The starting design is an 81-residue helical minibinder that lays its first two helices against the Ig-like C1-type domain of tapasin-related protein from Pongo abelii.

Target sequence: PKVRLSLANEALLPTLICNIAGYYPLDVVVTWTREELGGSPAQVSGASFSSLRQSVAGTYSISSSLTAEPGSAGATYTCQVMHISLEEPLG

Starting binder: SSPADLIKIFRKFRKYLKKLPPPVRRKFMQVLREVLERVANVDDEDEIDKIADKGLADFKKKYPKEMKAAEEEDEADEENN

Predicted complex (target, then binder):
Amino acid sequence: PKVRLSLANEALLPTLICNIAGYYPLDVVVTWTREELGGSPAQVSGASFSSLRQSVAGTYSISSSLTAEPGSAGATYTCQVMHISLEEPLG
Amino acid sequence: SSPADLIKIFRKFRKYLKKLPPPVRRKFMQVLREVLERVANVDDEDEIDKIADKGLADFKKKYPKEMKAAEEEDEADEENN
Repeated sequence: PKVRLSLANEALLPTLICNIAGYYPLDVVVTWTREELGGSPAQVSGASFSSLRQSVAGTYSISSSLTAEPGSAGATYTCQVMHISLEEPLG
Repeated sequence: SSPADLIKIFRKFRKYLKKLPPPVRRKFMQVLREVLERVANVDDEDEIDKIADKGLADFKKKYPKEMKAAEEEDEADEENN
């Protein structure tokens, strides 16, 4: 599977988008972590998900979206993908 | 919870995934998602382990044959046959 993190700013707070593509079978779990400058990474909640899409090759894709928290400049967000094809989460 | 906690939880669940039938596997992945949501604001490793183990135990009650079969095959796969 391929994971691509992107940013969309359609509101006052930026929206982070994690695109997960090229996986089979369709069952997948996506989580998010945030690391503030000088801090440790920790899981965050509140993400939403797109509809499942299928490619011509028969593999699947989905997107997860998360609104960034205000006030923490330089924070790093990561999404993690859990799938049967992976020995450990991919992020 | 930390990324290390997420890895540990995934490994607990992954040992069953390879052997579950697809319809049961779909529901099993939903349990994994629910467990991860419950532990999102939990820092205590022992509490995280309890929540994950509870989710597995509850699923074993719903699908006892499938979970028992998946567990036994995983134990047999520790050595090449």

Helix 1 presents Phe10, Arg11, Arg14 and Leu17 to the target segment from Met82 to Pro89, most of it a loop. Helix 2 crosses target Asp27 to Thr31, and the binder's N-terminus lies beside target Gln43. All structures and binding effects described here are computed estimates that await experimental confirmation.

## Round 1: S1F and P3T

Predicted binding after S1F and P3T is worse than that of the starting design. Binder Ser1 originally hydrogen-bonds to target Gln43, while Pro3, early in helix 1, rests on target Thr33 and Pro41. The variant cannot be placed reliably, so blaming the lost hydroxyl or proline ring is only an inference. The starting sequence remains the working design.

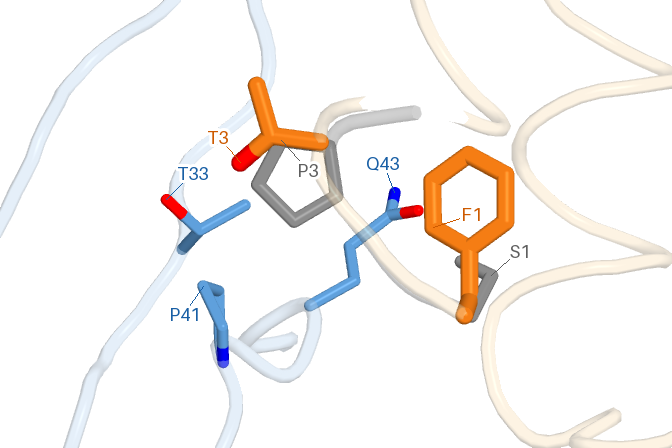
S1F and P3T near target Thr33, Pro41 and Gln43, with old side chains gray, new ones orange and target residues blue. The close-ups each come from a single predicted structure, whose polar contacts are dashed; the text counts only contacts that most of the models share.

## Round 2: L6T, R14L and E37Y

L6T, R14L and E37Y leave the modelled hold looser and are dropped. Binder Arg14 forms a salt bridge with target Glu87 and a hydrogen bond to the backbone of target Leu86. Leucine offers only nonpolar contact, a plausible cost, though not an isolated one. Thr6 meets target Gln80 and Met82, Tyr37 grazes the surface, and Ser1 loses its bonds to target Gln43.

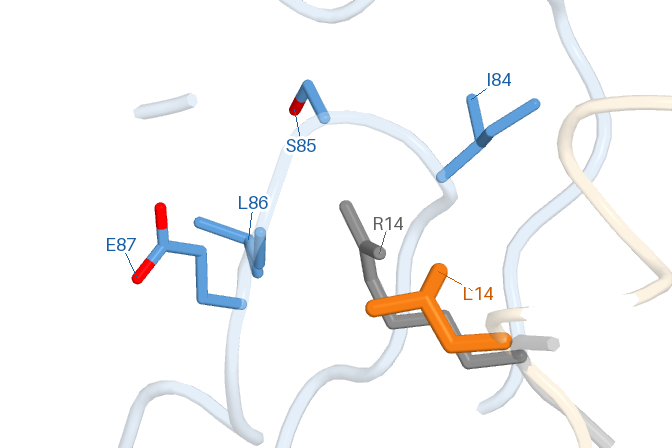
R14L beside target Ile84 to Glu87.

## Round 3: L6N

In the prediction, L6N seems inconsequential for binding, and it is not kept. Binder Leu6 only brushes the target, whereas the asparagine amide hydrogen-bonds to target Gln80. The new bond may merely repay the cost of taking that amide out of water.

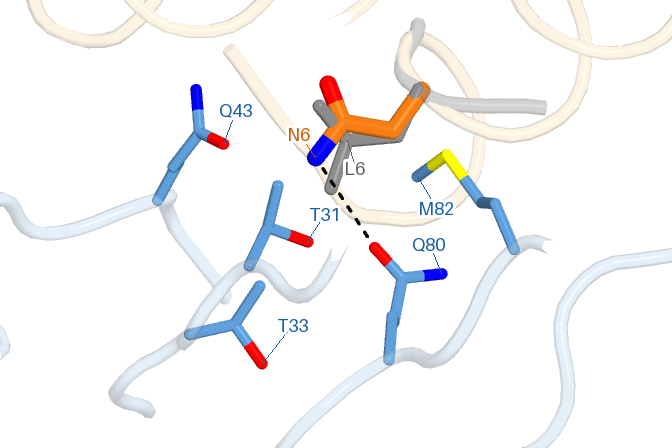
L6N among target Thr31, Thr33, Gln43, Gln80 and Met82.

## Round 4: L36S and V39N

Against the working design, L36S with V39N is predicted to bind far more weakly, and the pair is discarded. Leu36, in helix 2, bridges target Thr31 and Met82, while Val39 skims target Gln43. No dependable bound arrangement emerges for the variant. Polar side chains here probably remove a hydrophobic patch, although they could also unsettle the binder's fold.

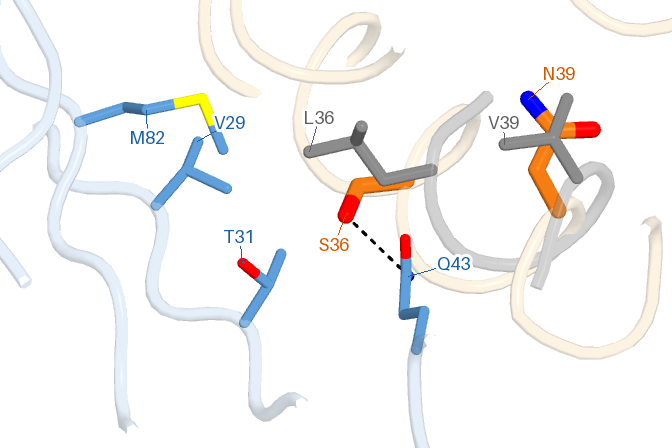
L36S and V39N near target Val29, Thr31, Gln43 and Met82.

## Round 5: L6N, L17I and D46K

The combination of L6N, L17I and D46K probably hurts predicted binding and is set aside. Binder Asn6 hydrogen-bonds to target Gln43 and Gln80, Ile17 preserves the contact with target Ile84, and position 46, in helix 3, has no lasting partner on the target. Binder Phe10 and Arg33 lose contact with target Glu87 and Val29, respectively, but no single cause stands out.

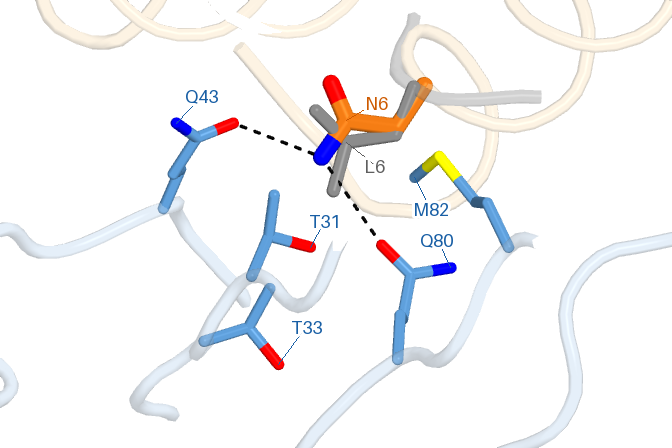
L6N with target Gln43, Gln80 and their neighbors.

## Round 6: F10W

The F10W variant's modelled engagement with the target likely intensifies slightly. Like phenylalanine, this helix 1 tryptophan lies against target Met82, Glu88 and Pro89. It also reaches target His83 and Ile84 and hydrogen-bonds to the target backbone at Leu86 and Glu87. The indole appears to suit this loop by combining a broad nonpolar face with an NH donor. Trp10 enters the working design.

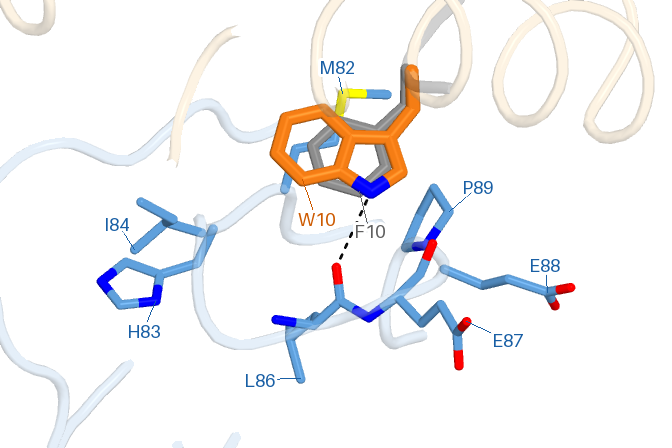
F10W against the target segment from Met82 to Pro89.

## Round 7: L32F

Computed binding after L32F is worse than that of the working design, so leucine stays. The ring keeps the helix 2 contact with target Val29 and adds target Met82. However, binder Arg25 and Arg26 lose salt bridges to target Asp27, and Arg33 loses a hydrogen bond to the backbone of target Val28. The extra bulk may nudge the helix away from these polar partners.

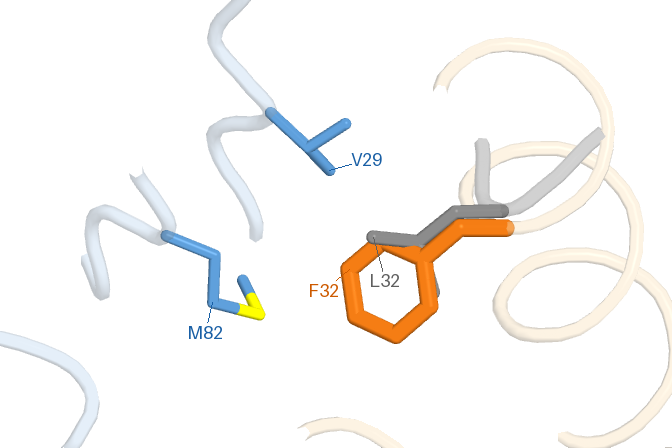
L32F beside target Val29 and Met82.

## Round 8: L6M and R33Q

L6M and R33Q leave the predicted hold about as it was, and the pair is not adopted. Binder Met6 settles against target Thr31, Thr33, Gln43 and Met82, which leucine hardly reaches. Gln33 still touches target Val29 but lacks arginine's bond to the target backbone, and the salt bridge from binder Arg26 disappears. Gains and losses may cancel.

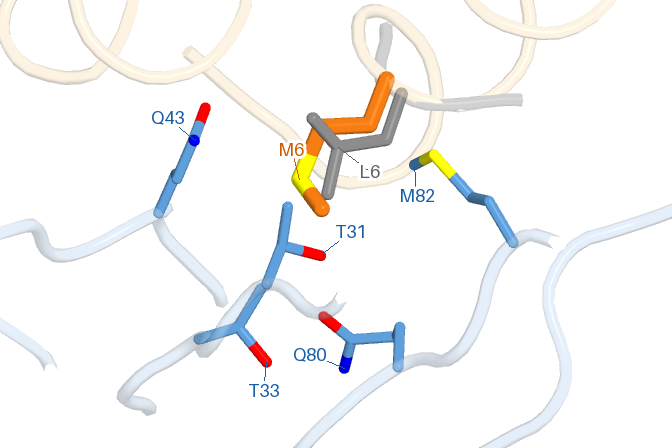
L6M among target Thr31, Thr33, Gln43, Gln80 and Met82.

## Round 9: W10N, R11K and R33I

Together, W10N, R11K and R33I seem highly unfavorable to predicted binding and are rejected. The variant's position on the target is too uncertain to assign contacts. Losing the large indole is a likely cause, but the arginines that bond to target Glu88 and the backbone of target Val28 are replaced at the same time.

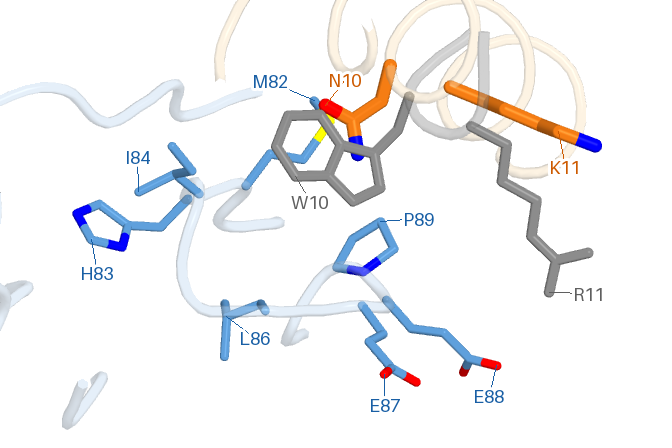
W10N and R11K beside the target segment from Met82 to Pro89.

## Round 10: M29F, N41D and K54E

Compared with the working design, M29F with N41D and K54E gives slightly stronger computed binding. Phe29, in helix 2, covers target Asp27 and Val28 as methionine does and extends to target Val29. Binder positions 41 and 54 make no persistent target contact before or after. The wider ring contact is an attractive explanation, though the added negative charge may also matter. All three substitutions are carried forward.

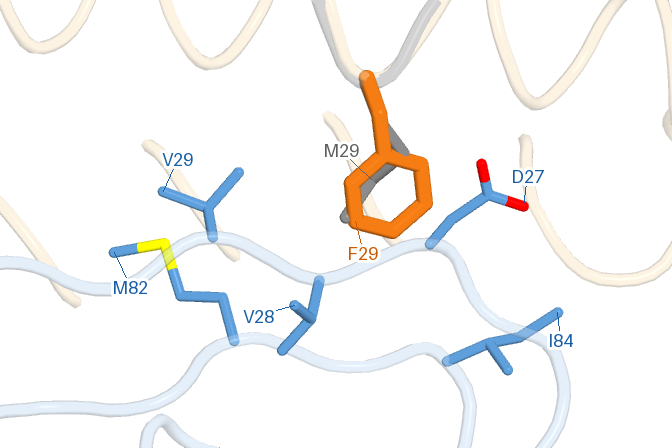
M29F near target Asp27, Val28, Val29, Met82 and Ile84.

## Round 11: L6M and I7A

The L6M and I7A pair helps predicted binding and joins the working design. Binder Met6 turns glancing contacts with target Thr31 and Gln43 into close ones, while the smaller Ala7 still meets target Pro89. A flexible, unbranched methionine may fit more easily beside a trimmed neighbor. Since L6M with R33Q makes little difference, methionine alone cannot be given the credit.

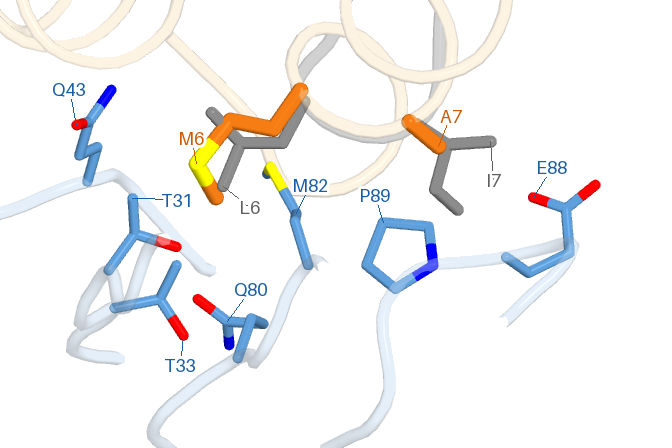
L6M and I7A near target Thr31, Gln43 and Pro89.

## Round 12: M6P, W10Y and V39L

With M6P, W10Y and V39L, modelled engagement likely fades sharply, and none is retained. Binder Tyr10 still hydrogen-bonds to the target loop's backbone but misses target Ile84, and Leu39 remains peripheral. Pro6 touches target Thr33 instead of Thr31 and Gln43, while Ser1 loses its bonds to target Gln43. Proline lacks a backbone NH and may distort helix 1, though the smaller ring at position 10 could share the blame.

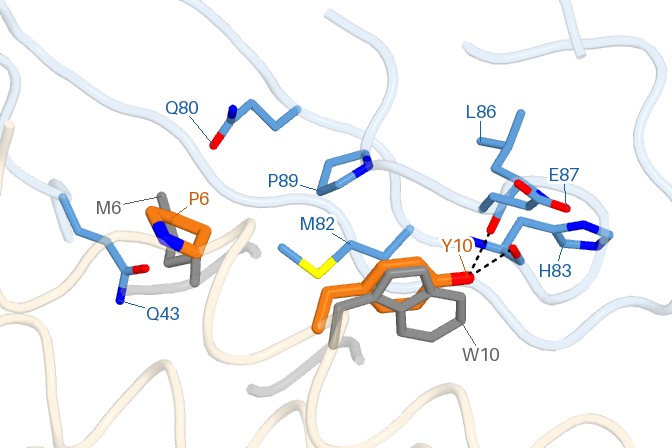
W10Y and M6P near target Gln43, Met82, His83 and Leu86.

## Round 13: R33Q and I51V

Expected binding after R33Q and I51V is on par with that of the working design, which stays unchanged. Binder Gln33 makes lighter contact with target Val29 than arginine does, and position 51, in helix 3, lies outside the interface. As in round 8, glutamine appears tolerable at position 33.

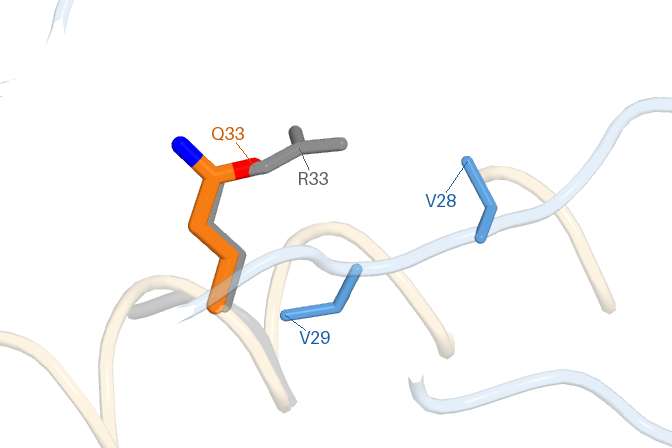
R33Q beside target Val28 and Val29.

## Round 14: L17I, E72A and E79A

L17I, E72A and E79A leave the computed hold much the same and are not taken up. Either isomer at binder position 17 gives target Ile84 a hydrophobic partner. Loop positions 72 and 79 form no stable target contact as glutamate or alanine, which is consistent with the lack of effect.

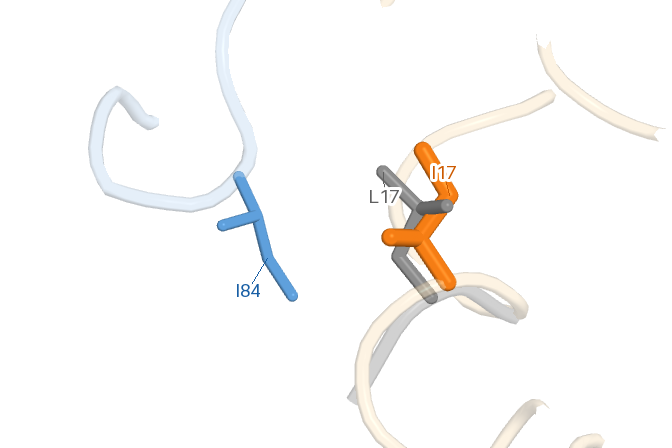
L17I beside target Ile84.

## Round 15: W10H

Placed in the working design, W10H seems strongly unfavorable to modelled binding, so tryptophan remains. Histidine touches target Met82 and Glu87 to Pro89, but gives up target His83 and Ile84 and the hydrogen bonds to the loop backbone. This lone substitution suggests that a smaller, more polar ring cannot stand in for the indole, even though it also carries an NH.

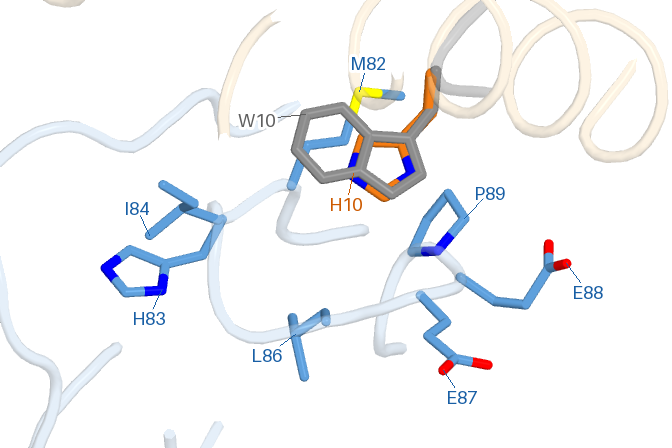
W10H against the target segment from Met82 to Pro89.

## Round 16: P3L and R14L

Relative to the working design, P3L with R14L is predicted to bind more weakly, and both are dropped. Binder Leu3 meets target Gln80 in place of Thr33 and Pro41. Leu14 still touches target Glu87 but cannot reproduce arginine's hydrogen bonds to the target backbone at Ile84 and Leu86. Both variants containing R14L lose ground, which implicates the arginine without isolating it.

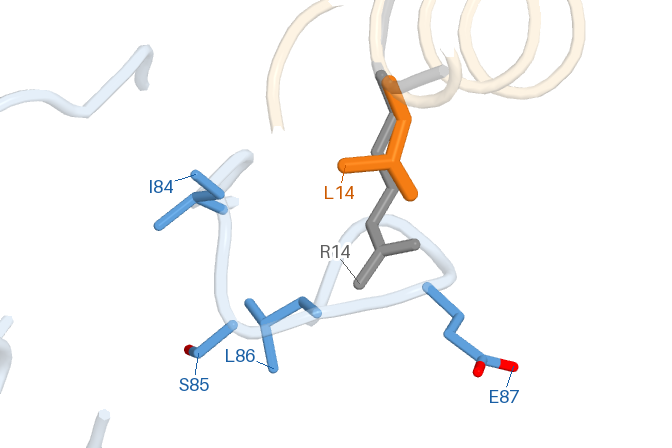
R14L near target Ile84, Ser85, Leu86 and Glu87.

## The resulting design

The best design overall is that of round 11, carrying L6M, I7A, F10W, M29F, N41D and K54E. It is predicted to bind far better than the starting design, and its interface is modelled with moderate confidence.

Final binder: SSPADMAKIWRKFRKYLKKLPPPVRRKFFQVLREVLERVADVDDEDEIDKIADEGLADFKKKYPKEMKAAEEEDEADEENN

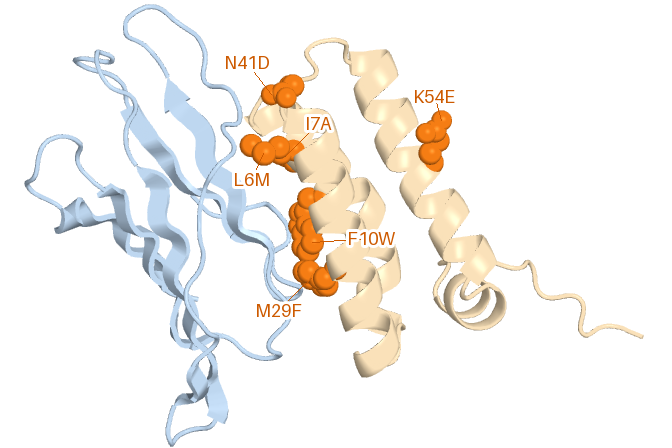
The final complex, with the target pale blue, the binder pale orange and side chains that differ from the start as orange spheres.

On helix 1, the predictions most clearly favor tryptophan at position 10, which both covers the target's His83 to Pro89 loop and bonds to its backbone. Around it they favor keeping Arg14 as a hydrogen-bond donor, Arg11 opposite target Glu88 and an aliphatic residue at position 17. Met6 with Ala7, and the original Ser1 with Pro3, are supported as pairs.

On helix 2, the favored arrangement sets Phe29, Leu32 and Leu36 over target Val29, Thr31 and Met82, with arginines near target Asp27, although the evidence for positions 29 and 36 comes from combined substitutions. The predictions argue directly against histidine at position 10 and phenylalanine at 32, and less directly against proline at 6, leucine at 14 and small polar residues at 36 and 39.